# Shaping a nanobody against a YheU family protein

The target was a small protein of the YheU family. The binding site centered on a strand near its N-terminus, together with the loops at either end and nearby helical surfaces. All structures and binding outcomes here came from a prediction model, and none was measured in an assay.

Target sequence: MSGRFIEVPYRMLPADTLDALLEGFVTREGYDTTDEGEGMTAWVRELKRQLERGELLIAHDLQTESTEVMTLAQWRAFGRELADDEEEG

Starting nanobody: QVQLQESGGGLVQAGGSLRLSCAASERNLGRYILGWFRQAPGREREFLAQILEALGYTYYAESVKDRTTISRDNAKNTVYLEMNNLNADDTGIYFCAAERLPTGDNPEVLVYWGQGTQVTVSS

A model of the two together, with the target as the first chain:
Amino acid sequence: MSGRFIEVPYRMLPADTLDALLEGFVTREGYDTTDEGEGMTAWVRELKRQLERGELLIAHDLQTESTEVMTLAQWRAFGRELADDEEEG
Amino acid sequence: QVQLQESGGGLVQAGGSLRLSCAASERNLGRYILGWFRQAPGREREFLAQILEALGYTYYAESVKDRTTISRDNAKNTVYLEMNNLNADDTGIYFCAAERLPTGDNPEVLVYWGQGTQVTVSS
Repeated sequence: MSGRFIEVPYRMLPADTLDALLEGFVTREGYDTTDEGEGMTAWVRELKRQLERGELLIAHDLQTESTEVMTLAQWRAFGRELADDEEEG
Repeated sequence: QVQLQESGGGLVQAGGSLRLSCAASERNLGRYILGWFRQAPGREREFLAQILEALGYTYYAESVKDRTTISRDNAKNTVYLEMNNLNADDTGIYFCAAERLPTGDNPEVLVYWGQGTQVTVSS
């Protein structure tokens, strides 16, 4: 199954698409958005810094055509799981 | 291994347009960013434009973005470069390139190059 999930350079995404993906990640991960500066905006700004540092990345599933934000740890664990599940081609 | 073949080069009048094609040997280009570069005599290779095949997003060098379009035809595994308002500085060899994006189990980035097609702009 190699090659199904690609790392998309975040800089190639339209700004509104990137913001929407990051906002989804904030909500999915349960971050507190009530008063941390401007809430959602402050978290999205921090996540953009994590993208710049390589701690966060954008993954695209070529089969389902879905795009998700992942931490580097999630990505590495996911990659190991895919490699372990691969059998004869 | 992706093989890339450029076409559409040749002699063009100043003020005119070029329209180049890049045909790729691999049918599924979704793992790739396809791009165009050029090299003028005595200069280093210069980035022009690229397209993220899976999502269709494009990116252009600032120096040419106002007169350049990259596009694709997924049915033909072909990426196109169109550039308008040409001048002598646009003379050079134009290259198609395919950058293979990392995956979860293969972080390596590889770039494949076509052989190039000559564009010459006459006054």

Residues are numbered sequentially along each chain, not by an antibody scheme. In the starting complex, the binder's CDR3 lay along the target strand, Phe5 to Val8, with a backbone hydrogen bond to Glu7. CDR2 covered the target's Val8, Met12, Leu13, Pro14 and His60, while CDR1 touched Ile6, Pro9 and Met12. Each variant was built on and compared with the reference, meaning the best design up to that point.

## CDR3 and the target strand

In silico, G104V raised affinity for the target substantially. The binder's Gly104 had only grazed the target's Phe5, Trp75 and Gly79. Valine packed against Phe5, Trp75 and Phe78 and formed a backbone hydrogen bond with Phe5, although binder Arg31 lost touch with target Ile6. Valine is hydrophobic and favors an extended backbone, so it probably suited both the aromatic patch and the strand pairing. This variant became the reference.

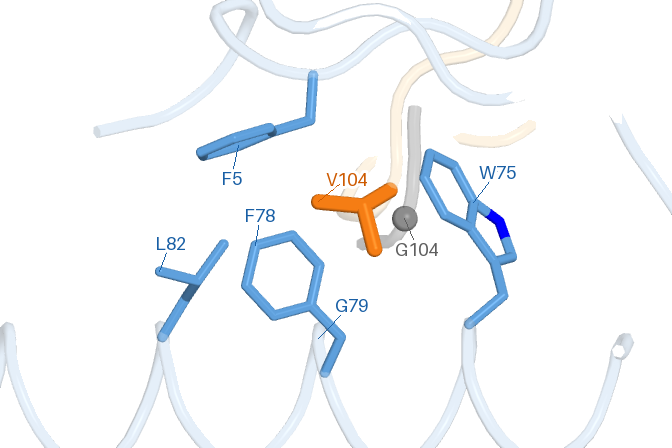
G104V beside target Phe5, Trp75 and Phe78, with the old side chain in gray, the new one in orange and target residues in blue. In every panel, a dashed line is a polar contact in that particular model; the description keeps to bonds found in a majority of the models.

Per the model, Y59M with P102G probably boosted affinity. Binder Met59 still packed on target Met12, giving up the tyrosine's hydrogen bond to that residue's backbone, and binder Gly102 kept the backbone bond to target Glu7. These contacts did not explain the gain, and neither mutation could be credited alone. Both were carried forward.

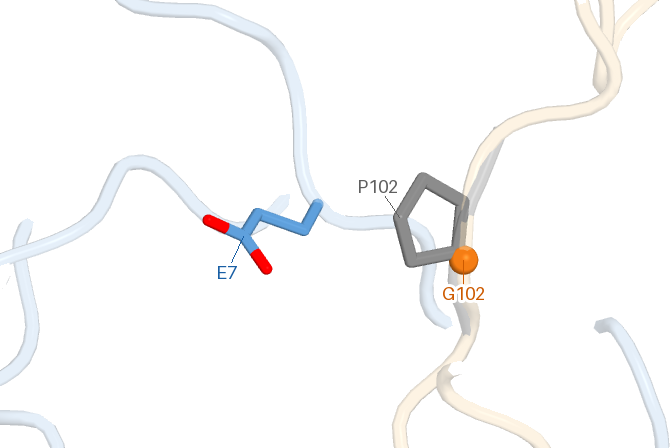
P102G next to target Glu7.

Checked in silico, L101M with G102R looked like a downgrade. Binder position 101 traded the target's Pro9 for Ile6, and binder Leu55 picked up target Val8. Arg102 preserved the backbone bond to target Glu7 but formed no salt bridge with it, so the added charge had no evident partner. The reference stayed.

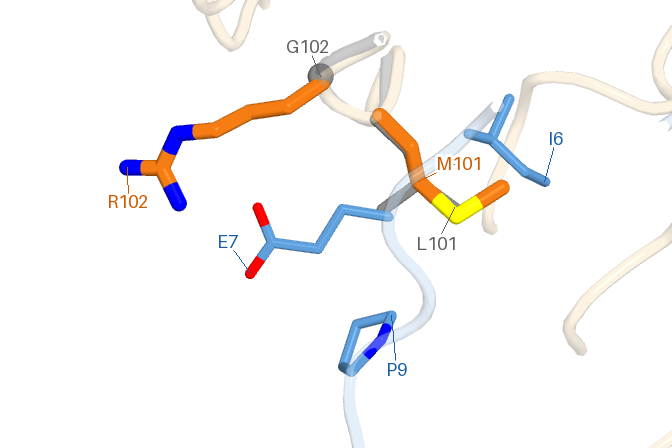
L101M and G102R with target Ile6, Glu7 and Pro9.

## Around the target's Ile6 and Pro9

The R31T variant was predicted to engage the target less strongly than the reference did. The binder's Arg31 had rested on target Ile6, whereas threonine touched Leu62; binder Leu55 again gained target Val8. Arginine's long aliphatic stem may have covered Ile6 in a way the short threonine could not. Arg31 was kept.

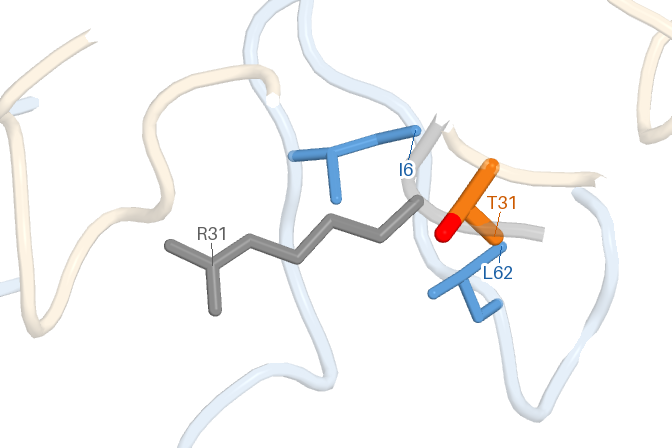
R31T with target Ile6 and Leu62.

In silico, I51L with L101I lowered affinity, and the pair was dropped. Binder position 51 hardly reached target Met12 with either side chain. Ile101, like methionine before it, moved from the target's Pro9 to Ile6, and binder Leu55 gained target Val8. Leucine's particular shape may have mattered against Pro9, though I51L could also have contributed.

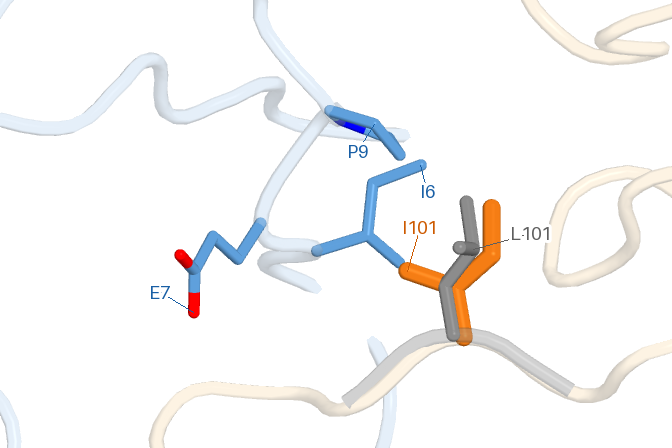
L101I with target Ile6, Glu7 and Pro9.

## The target's N-terminal loop

Per the model, E53M with D105E probably improved affinity, and this variant became the reference. Binder position 53 had no stable target contact before or after. The binder's Asp105 had hydrogen bonded to target Ser2 and the backbone of Gly3; Glu105 kept only the Gly3 bond and sat near the like charge of target Glu86. Binder Thr103 also lost its packing on target Phe5 and Ile6. The contacts offered no explanation for the gain.

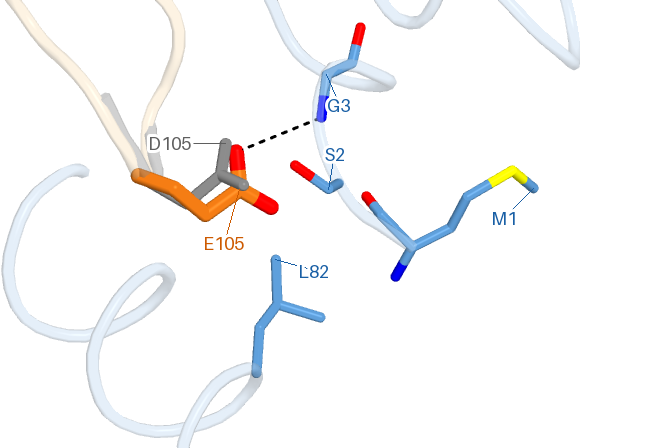
D105E with target Met1, Ser2 and Gly3.

## From Val8 to Pro14 on the target

Checked in silico, Y57T with L101F looked like a major downgrade. The binder's Tyr57 had spanned target Leu13 and Pro14, but threonine reached only Pro14. Phe101 spread from the target's Pro9 onto Ile6, Val8 and Met12, while binder Ile33 lost Pro9 and binder Leu55 lost His60. The larger ring may have displaced its neighbors. Neither mutation was kept.

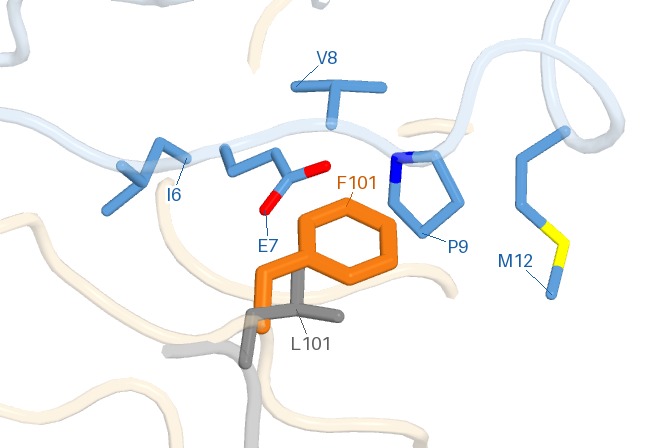
L101F among target Ile6, Val8, Pro9 and Met12.

The L101Y variant was predicted to engage the target far less strongly than the reference. Tyrosine retained the target's Pro9 and added Ile6, but binder Val104 stopped packing on target Phe5. This single mutation suggested that an aromatic ring at 101 disturbed the fit farther along CDR3. Leu101 stayed.

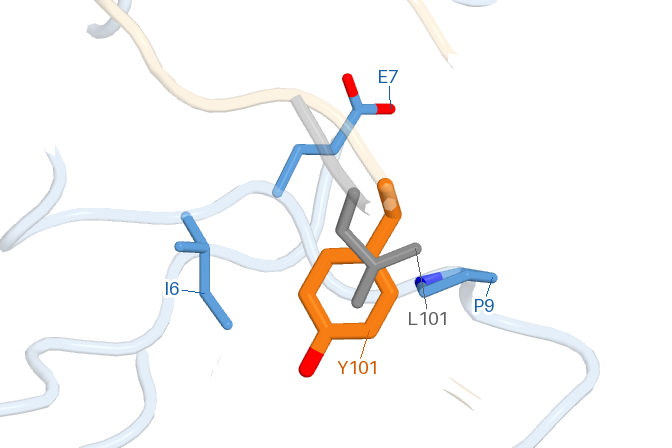
L101Y with target Ile6, Glu7 and Pro9.

In silico, L52T with L55F cut affinity sharply and was set aside. Binder position 52 shifted from the target's Val8 to Met12, while Phe55 kept His60 and added Val8. Putting a small, polar threonine in place of leucine may have weakened the hydrophobic packing, but the phenylalanine's effect could not be separated out.

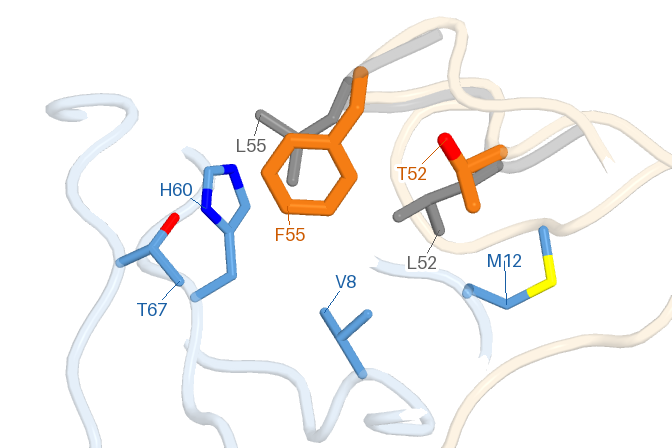
L52T and L55F with target Val8, Met12 and His60.

Per the model, G30A with I51S probably left affinity unchanged. Before and after, binder position 30 only brushed target Ile6 and Leu62, and position 51 only brushed Met12, which may explain the tolerance. Binder Arg31 lost its contact with target Ile6 at no evident net cost. The reference was retained.

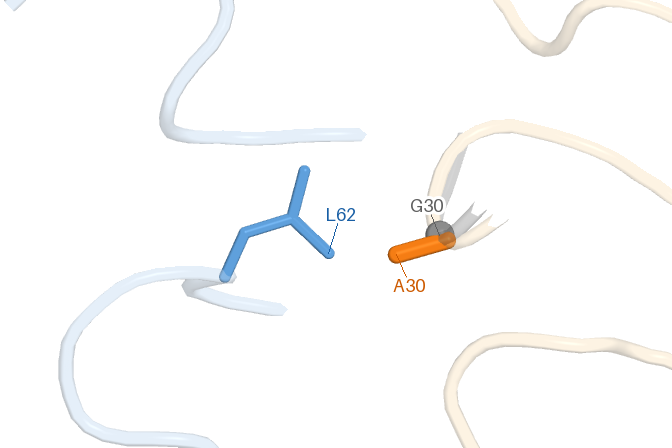
G30A near target Leu62.

## The backbone pairing at Phe5 and Glu7

Checked in silico, T103M looked like a steep downgrade. The binder's Thr103 had sat against target Gly3; methionine instead reached the target's Glu7, Leu57 and Trp75, and the pose shifted. Binder Arg31, Tyr57 and Leu101 gained contacts, but the backbone bonds to target Glu7 and Phe5 both broke, and Val104 no longer packed on Phe5. The long side chain apparently pulled CDR3 out of register, so Thr103 stayed.

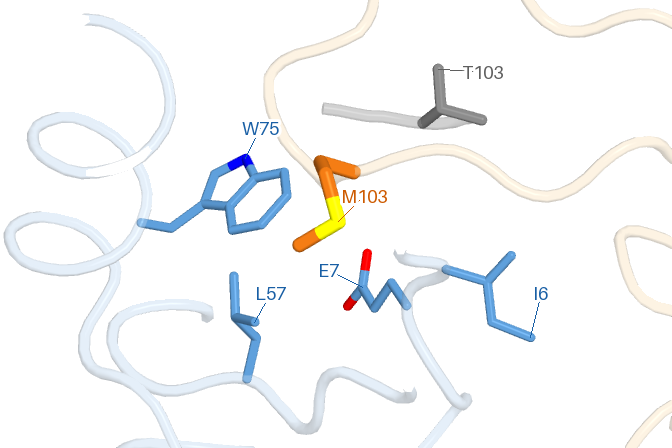
T103M with target Glu7, Leu57 and Trp75, the old binder laid onto the new pose.

The G102Y variant was predicted to bind much more weakly than the reference and was discarded. Tyr102 made no lasting target contact, so the backbone bond to target Glu7 vanished, along with binder Val104's bond and packing to target Phe5. Proline, glycine and arginine had all supported the Glu7 bond, which pointed to the bulky ring as the likely obstacle.

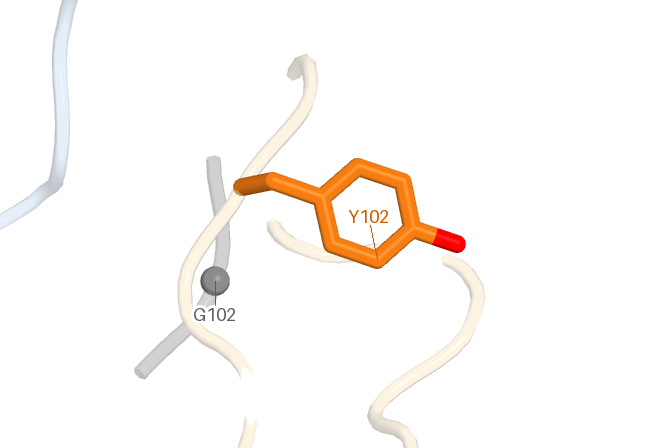
G102Y, with no target residue close enough to be drawn.

In silico, V104K lowered affinity greatly. The binder's Val104 had bonded to the backbone of target Phe5 and packed on Phe5, Trp75 and Gly79. Lysine left Phe5 entirely and lay against Trp75, Arg76 and Gly79, while binder Thr103 took up Phe5 and Ile6. A positive charge was probably a poor match for an aromatic patch bordered by arginine. Valine was kept.

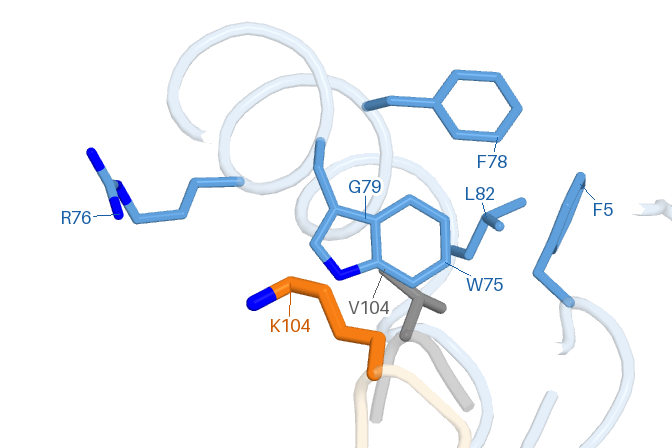
V104K with target Phe5, Trp75, Arg76 and Gly79.

Per the model, M59Y with V104P probably reduced affinity. The restored binder Tyr59 packed on target Met12, as methionine had. Pro104 packed on the target's Phe5, Trp75, Phe78 and Leu82, but the backbone bond to Phe5 disappeared, consistent with proline having no amide hydrogen to donate. That loss may have outweighed the packing, although the reversion at 59 could share the blame. The reference held.

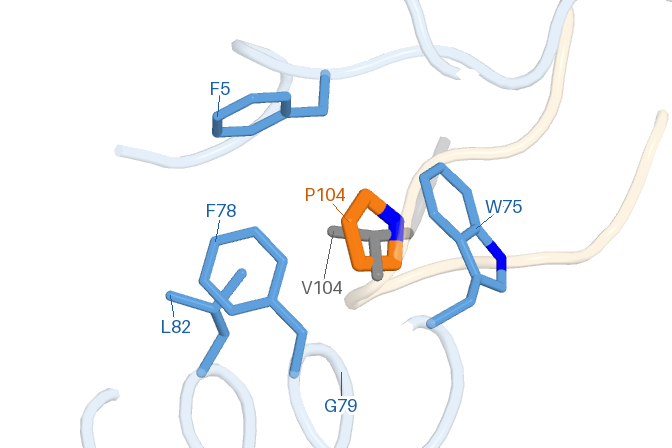
V104P with target Phe5, Trp75, Phe78 and Leu82.

## The CDR1 and CDR2 face

Checked in silico, G30M with Y57F looked like a wash, leaving the reference in place. Binder Met30 stayed as marginal to target Ile6 and Leu62 as glycine had been. Phe57 reproduced the tyrosine's packing on target Leu13 and Pro14, suggesting that the hydroxyl was dispensable.

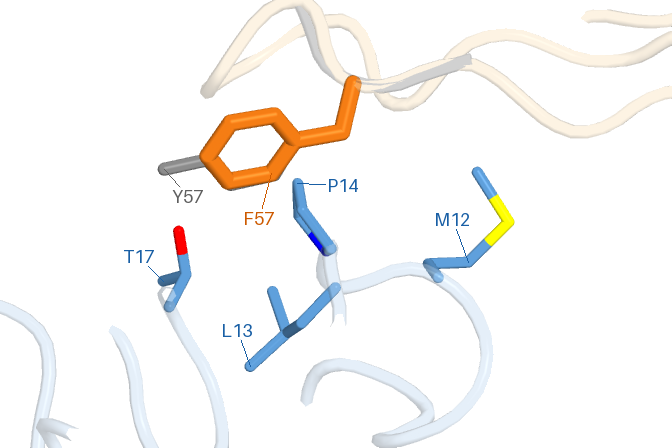
Y57F beside target Leu13 and Pro14.

The Y57R and L101F variant was predicted to engage the target far less strongly and was dropped. The model could not place this binder reliably, so no new contacts could be read. The mutations removed the ring that had covered target Leu13 and Pro14 and the leucine that had met Pro9; either change may have been responsible.

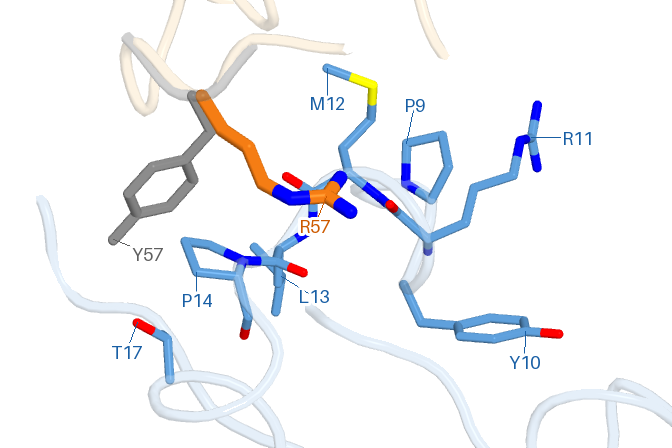
Y57R near target Leu13 and Pro14, the variant laid onto the earlier design's pose.

In silico, L52Y weakened binding markedly. The binder's Leu52 had packed on target Val8, and tyrosine kept that contact while adding Ile6. No lost contact explained the drop, though a large ring with a polar tip may have fitted this aliphatic surface poorly. Leu52 stayed.

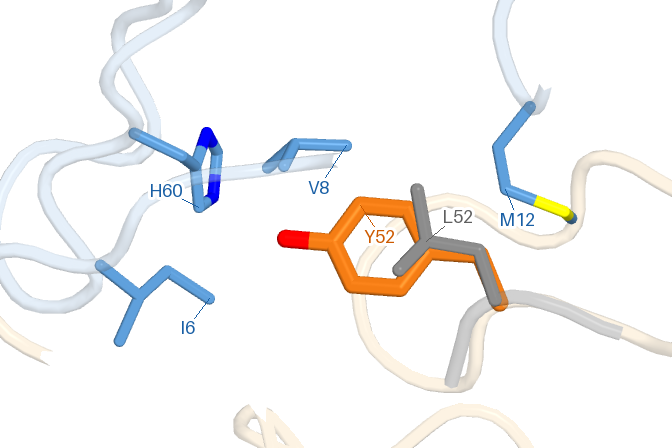
L52Y with target Ile6 and Val8.

Per the model, R31Y with L52M probably lowered affinity by a wide margin. Binder Tyr31 kept target Ile6, added Gly3 and Leu62, and hydrogen bonded to the Gly3 backbone. Binder Met52 kept target Val8 and added Met12. Yet binder Val104 lost both its backbone bond and its packing with target Phe5, which may have cost more than the new contacts returned. Neither mutation was adopted.

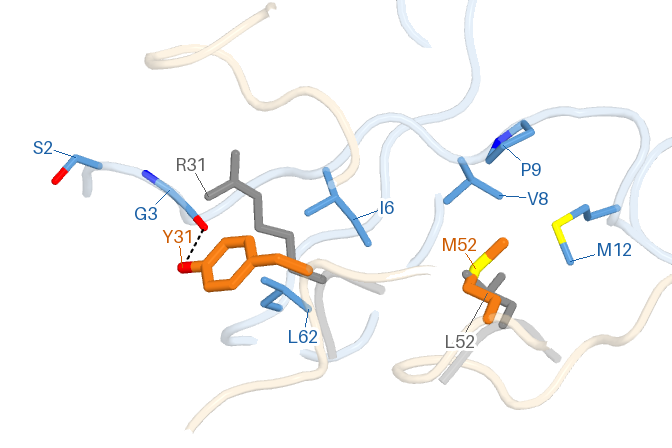
R31Y and L52M with target Gly3, Ile6, Val8, Met12 and Leu62.

## What this target wants

The best design carried E53M, Y59M, P102G, G104V and D105E. It was predicted to bind far better than the starting nanobody, with a confidently modelled interface.

Final nanobody: QVQLQESGGGLVQAGGSLRLSCAASERNLGRYILGWFRQAPGREREFLAQILMALGYTMYAESVKDRTTISRDNAKNTVYLEMNNLNADDTGIYFCAAERLGTVENPEVLVYWGQGTQVTVSS

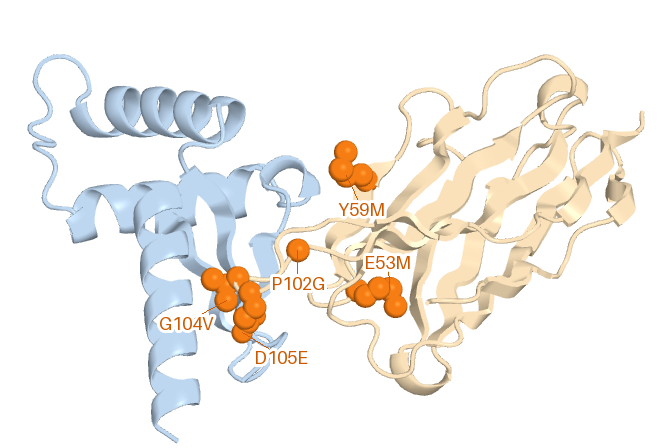
The whole final complex, with the target in pale blue, the binder in pale orange and the side chains that differ from the start as orange spheres.

Above all, the predictions favored a CDR3 paired with the target strand, through backbone bonds from binder position 102 to Glu7 and from 104 to Phe5. That went with glycine at 102, a short threonine at 103 and a compact, hydrophobic valine at 104 against the target's Phe5 and Trp75. Valine was the only improvement traced to a single mutation; Met53, Met59, Gly102 and Glu105 all arrived in pairs.

Around that core, the predictions favored binder Leu101 on target Pro9, Leu52 on Val8, Arg31 near Ile6, and an aromatic ring at 57 over Leu13 and Pro14. Binder positions 30 and 51 appeared tolerant. The changes to avoid, by the same predictions, were tyrosine at 52, 101 or 102, methionine at 103 and lysine at 104. Extra side-chain contacts never made up for a broken backbone pairing.